The target was a UPF0149 family protein from Thermithiobacillus.

Target sequence: MAGDTLEKLSPLLLQADALAGPAETHGLLSGLAAGRQLPPVQDWLALVIGDSAPEEHPALVKQLAGLLIQISKDLAGENALSFQLLLPPDSAPLQDRVAALSDWCRGFLMGLRLSAPGKLPDDAREILRDFEAITQAGYDPELSEEAQEADFTELEEFVRMGVTLIHTELHEKEVPPPGTH

Starting binder sequence: DEEEVELLAVLFNLSPEEAKKFYKAFKKLQAGGFSEDEIFVIFLQIYFNGKLDKLAEIVEEEIERRRRR

All structures and outcomes described here were computed, and none was tested experimentally.

## Round 1: Y47S

Y47S, in the binder's third helix, was expected to reduce affinity sharply relative to the starting design, which remained the reference. Tyr47 had rested against target Val41 and Gln42, whereas serine made no lasting contact. Its short side chain probably could not span the gap that the ring had filled.

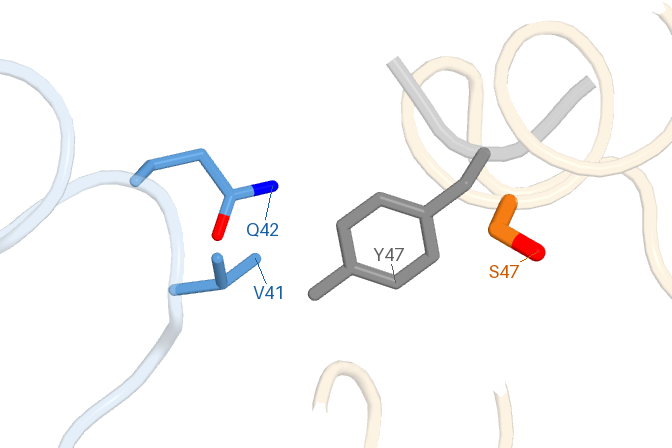
Y47S beside target Val41 and Gln42, with the old side chain gray, the new one orange and target residues blue. The close-ups each come from a single predicted structure, whose polar contacts are dashed; the description keeps to bonds found in a majority of the models.

## Round 2: F40E

A large drop in predicted affinity followed F40E, also in the third helix. Phe40 had lain against target Pro58, Val61 and Lys62, but with glutamate the binder could not be placed reliably. Despite the nearby lysine, a charge probably suited this largely nonpolar patch poorly.

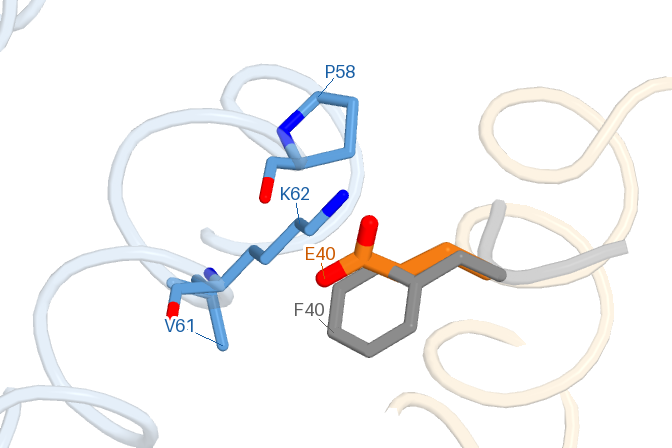
F40E with target Pro58, Val61 and Lys62.

## Round 3: N13Q

N13Q, in a binder loop, was expected to enhance affinity and became the reference. Asn13 had only grazed target Leu38. Glutamine, one methylene longer, settled against that residue and hydrogen-bonded to the backbone of target Leu38 and Pro39. The added reach apparently outweighed some lost packing along the binder's first helix.

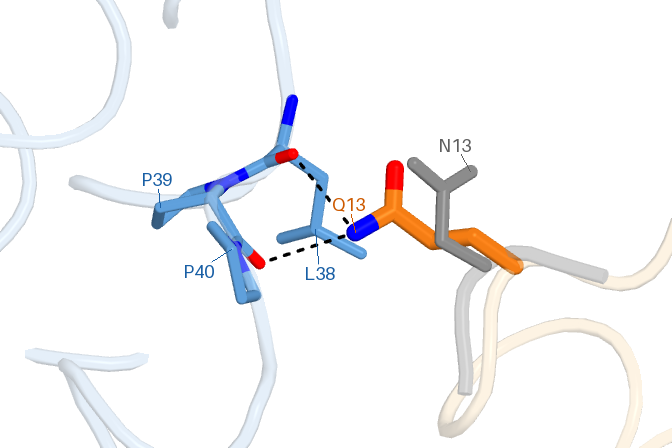
N13Q with target Leu38, Pro39 and Pro40.

## Round 4: Q13V, F40W and V41A

Together, Q13V, F40W and V41A enhanced predicted affinity, and all were carried forward. Binder Val13 traded the backbone hydrogen bonds for contact with target Pro40. Trp40 kept target Pro58 and Lys62 but not Val61, while the smaller Ala41 still met Pro58. Binder Leu11 gained a backbone hydrogen bond to target Val41, and Phe12 came against the same residue. No single change could be credited.

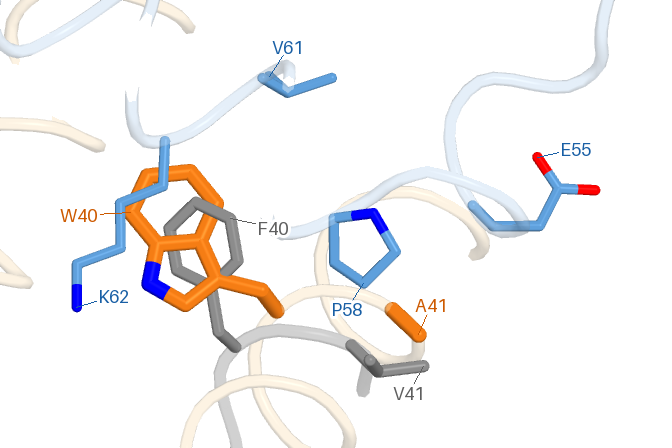
F40W and V41A with target Glu55, Pro58, Val61 and Lys62.

## Round 5: W40F

The reversion W40F left predicted affinity about the same, so the reference kept tryptophan. Phenylalanine regained target Val61 while retaining Pro58 and Lys62, although binder Leu7 lost target Ile69. Either aromatic ring seemed adequate, making F40W an unlikely explanation for the previous gain.

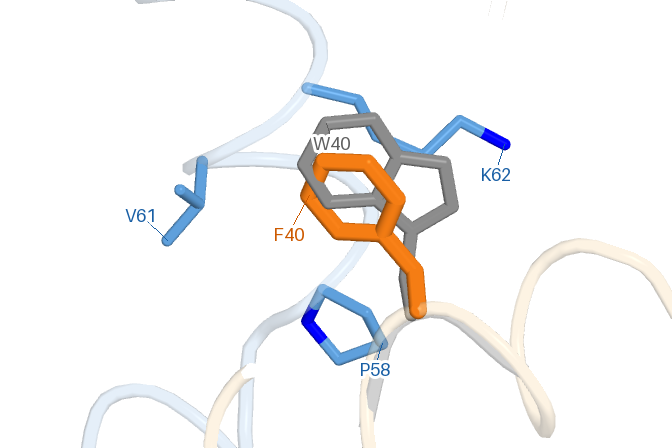
W40F with target Pro58, Val61 and Lys62.

## Round 6: F12D

F12D, in the binder's first helix, was expected to reduce affinity greatly. Phe12 had leaned on target Val41, and the aspartate variant had no dependable binding pose. Replacing a large hydrophobic ring with a small charged group may have disturbed the interface, the binder's own fold, or both.

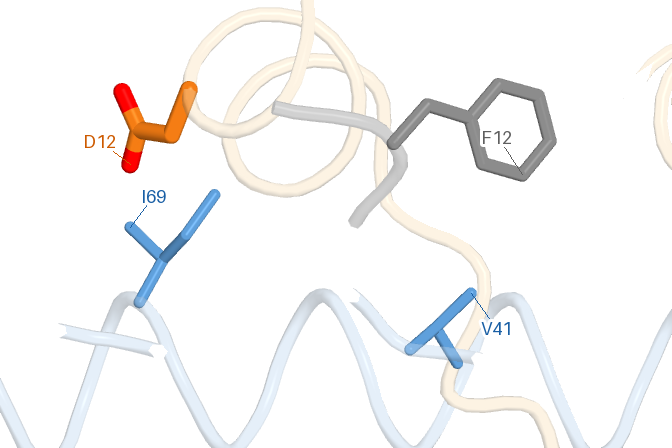
F12D, overlaid on the earlier design's pose, with target Val41 and Ile69.

## Round 7: L44V

With L44V in the third helix, expected affinity fell steeply. Binder Leu44 had fitted among target Pro54, Glu55, Pro58 and Val61, and valine reached only Glu55 and Pro58. Being shorter and branched nearer the backbone, it probably left this hollow underfilled, and new contacts from Trp40 did not compensate.

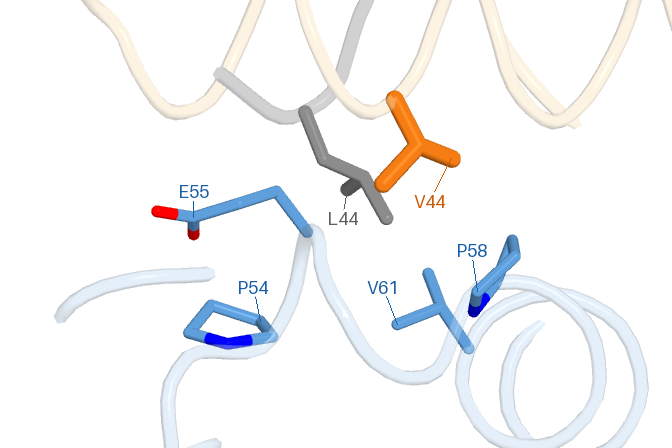
L44V with target Pro54, Glu55, Pro58 and Val61.

## Round 8: V13Q

Restoring glutamine through V13Q was expected to enhance affinity, giving a new reference that retained Trp40 and Ala41. The binder gave up contact with target Pro40 but recovered its hydrogen bonds to the backbone of Leu38 and Pro39, while Tyr47 again bonded to target Gln42. A long polar side chain seemed to suit this loop best, suggesting that round 4 had gained despite Q13V.

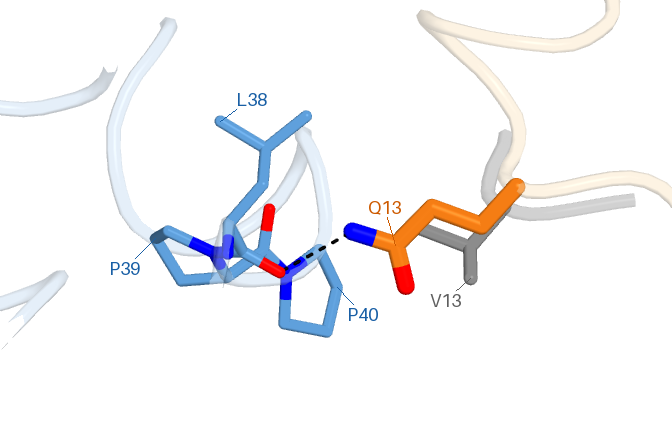
V13Q with target Leu38, Pro39 and Pro40.

## Round 9: L7M, D37T and A41S

The combination of L7M, D37T and A41S was expected to reduce affinity severely, and the binder docked differently. Leu7 had touched target Ala65 and Ile69, whereas Met7 met Lys62. Binder positions 37 and 41 moved from target Pro58 to Val41, whose backbone formed a hydrogen bond with the new serine. With the whole pose altered, the loss could not be traced to one change.

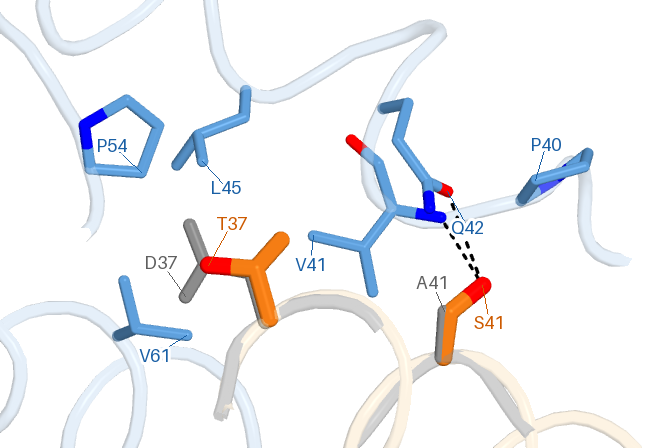
D37T and A41S, with the old binder overlaid on the new pose, near target Pro40, Val41, Gln42, Leu45, Pro54 and Val61.

## Round 10: K54Q

K54Q made no appreciable difference to predicted affinity and was not kept. Neither lysine nor glutamine at this binder loop position touched the target consistently, which probably explained why the charge was dispensable.

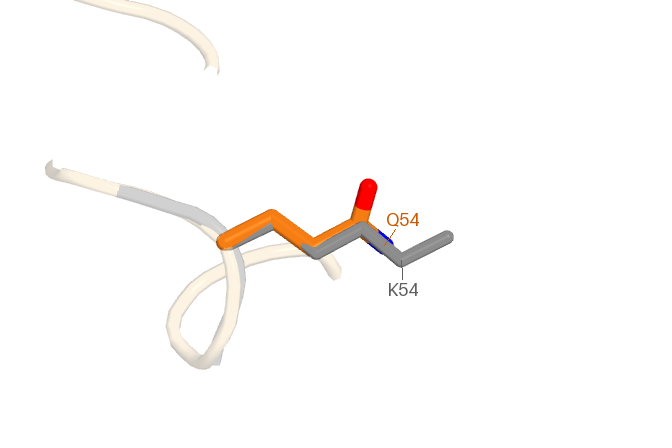
K54Q, with no target residue close enough to be drawn.

## Round 11: Q45L

Expected affinity was essentially unchanged by Q45L, and the reference stood. Both side chains lay against target Glu55 from the binder's third helix. Extra hydrophobicity presumably offered little beside a charged residue.

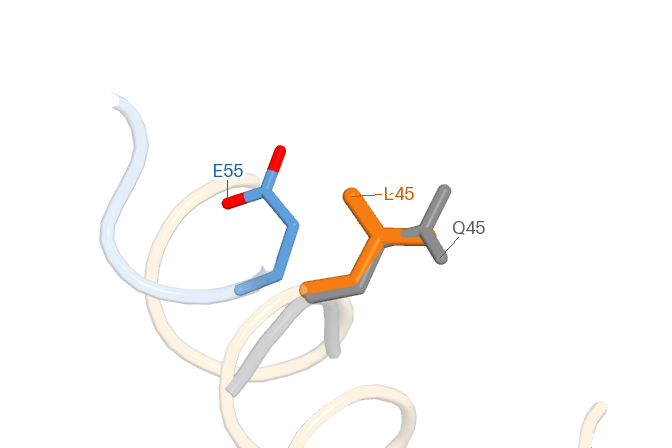
Q45L with target Glu55.

## Round 12: E36M, W40L and F48A

Introducing E36M, W40L and F48A along the third helix greatly reduced predicted affinity and left the pose uncertain. Glu36 had formed a salt bridge with target Lys62, Trp40 had covered Val61 and Lys62, and Phe48 had nestled among target Val41, Gln42, Leu45 and Pro54. Losing the charge and both rings probably removed too much support, though their separate costs were unknown.

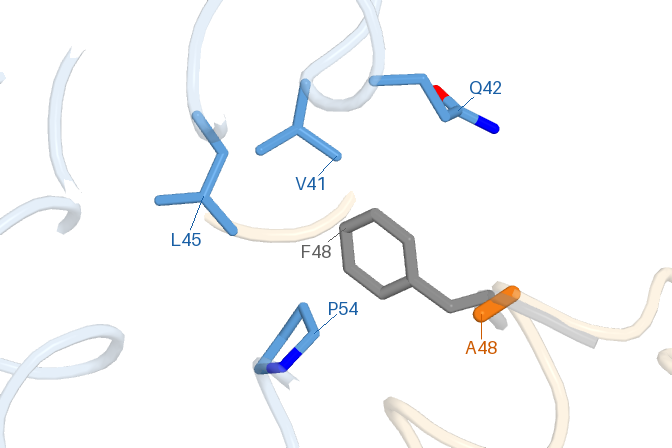
F48A, overlaid on the earlier design's pose, with target Val41, Gln42, Leu45 and Pro54.

## Round 13: E4N, L11V and Y47D

E4N, L11V and Y47D were jointly expected to reduce affinity by a wide margin. Binder Asn4 lost the salt bridge from Glu4 to target Lys62. Val11 kept target Val41 and gained Val61, but no longer reached Trp44 or Ala65. Asp47 preserved the hydrogen bond to target Gln42 without tyrosine's packing. Any of these losses could have contributed, and a new salt bridge from binder Glu6 to target Lys73 did not offset them.

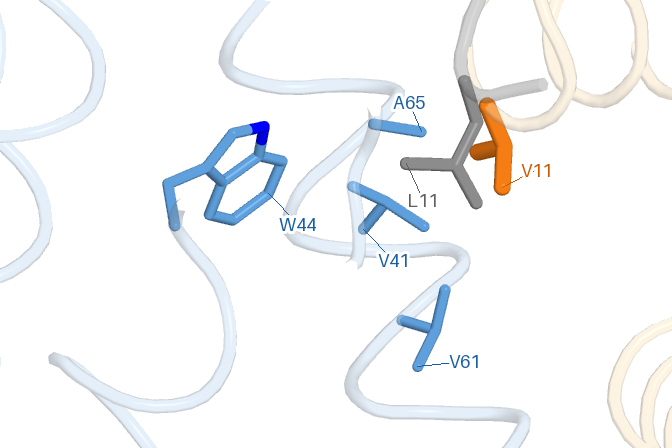
L11V with target Val41, Trp44, Val61 and Ala65.

## Round 14: L44F

Enlarging the binder side chain with L44F lowered predicted affinity drastically. Phenylalanine kept target Glu55 and Val61 but lost Pro54 and Pro58, and binder Ala41 also parted from Pro58. Taken with L44V, this suggested that the hollow selected for leucine's size and shape, beyond hydrophobicity alone.

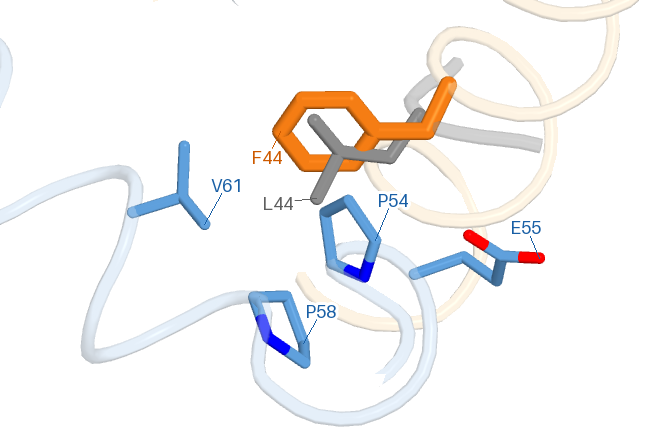
L44F with target Pro54, Glu55, Pro58 and Val61.

## Round 15: Y47T

A large reduction in affinity was expected from Y47T. Binder Tyr47 had both covered target Val41 and Gln42 and hydrogen-bonded to the latter, while threonine merely brushed Gln42. As with serine, a hydroxyl on a short side chain apparently could not replace the ring's reach and surface.

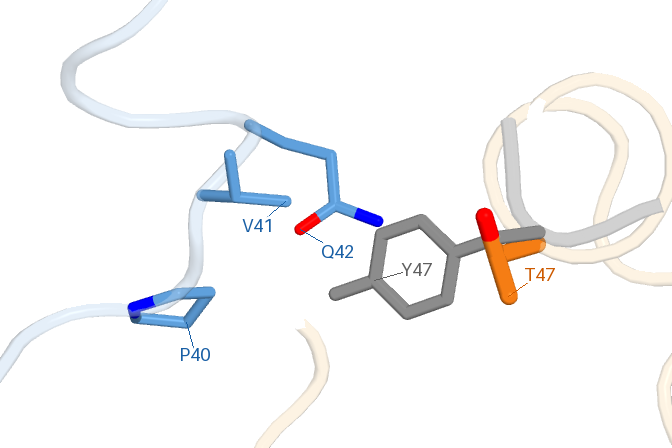
Y47T with target Pro40, Val41 and Gln42.

## Round 16: E4R, E36K and A41L

Combining E4R, E36K and A41L was expected to reduce affinity heavily. The binder's salt bridges to target Lys62 disappeared: Arg4 placed a positive charge beside it, and Lys36 made no persistent contact. Leu41 still touched target Pro58. Charge repulsion was a plausible cause, but crowding by the larger leucine could not be excluded.

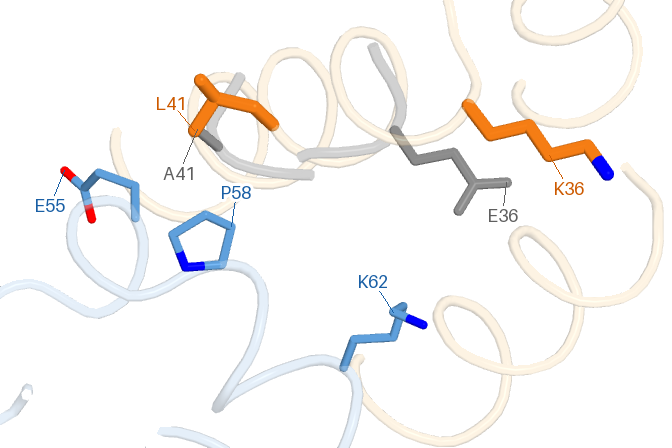
A41L and E36K with target Glu55, Pro58 and Lys62.

## The resulting design

The round 8 reference was the best overall. It carried N13Q, F40W and V41A, had a confidently modelled interface, and was expected to bind far more tightly than the starting design.

Final binder sequence: DEEEVELLAVLFQLSPEEAKKFYKAFKKLQAGGFSEDEIWAIFLQIYFNGKLDKLAEIVEEEIERRRRR

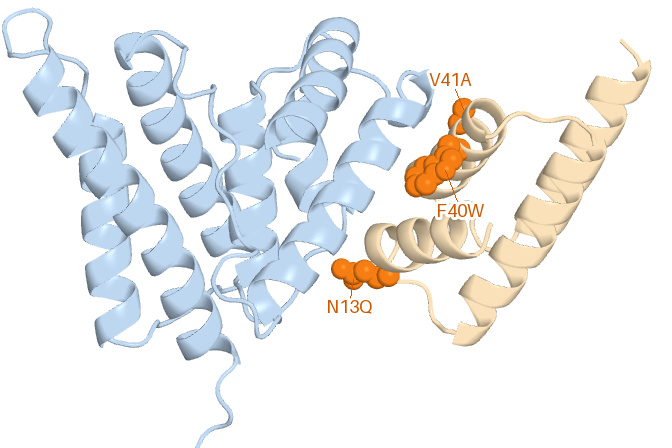
The whole final complex, with the target pale blue, the binder pale orange and side chains that differ from the start as orange spheres.

## What the target wanted

The predictions favored a closely fitted hydrophobic face on the binder's third helix: phenylalanine or tryptophan at position 40 against target Val61 and Lys62, leucine at 44 between Pro54 and Val61, and tyrosine at 47 over Val41 and Gln42. In the binder's loop, they favored Gln13 for reaching the backbone of target Leu38 and Pro39, with hydrophobic Phe12 beside it.

Other preferences rested on combined changes and were less certain. These were binder Leu7 and Leu11 against the target surface formed by Val41, Trp44, Ala65 and Ile69, Phe48 near target Leu45 and Pro54, a small Ala41 at target Pro58, and acidic residues at 4 and 36 facing target Lys62.

Binder positions 45 and 54 tolerated the changes tried. The predictions argued against acidic side chains at 12 or 40, short ones at 47, valine or phenylalanine at 44, and probably positive charge near the target's Lys62.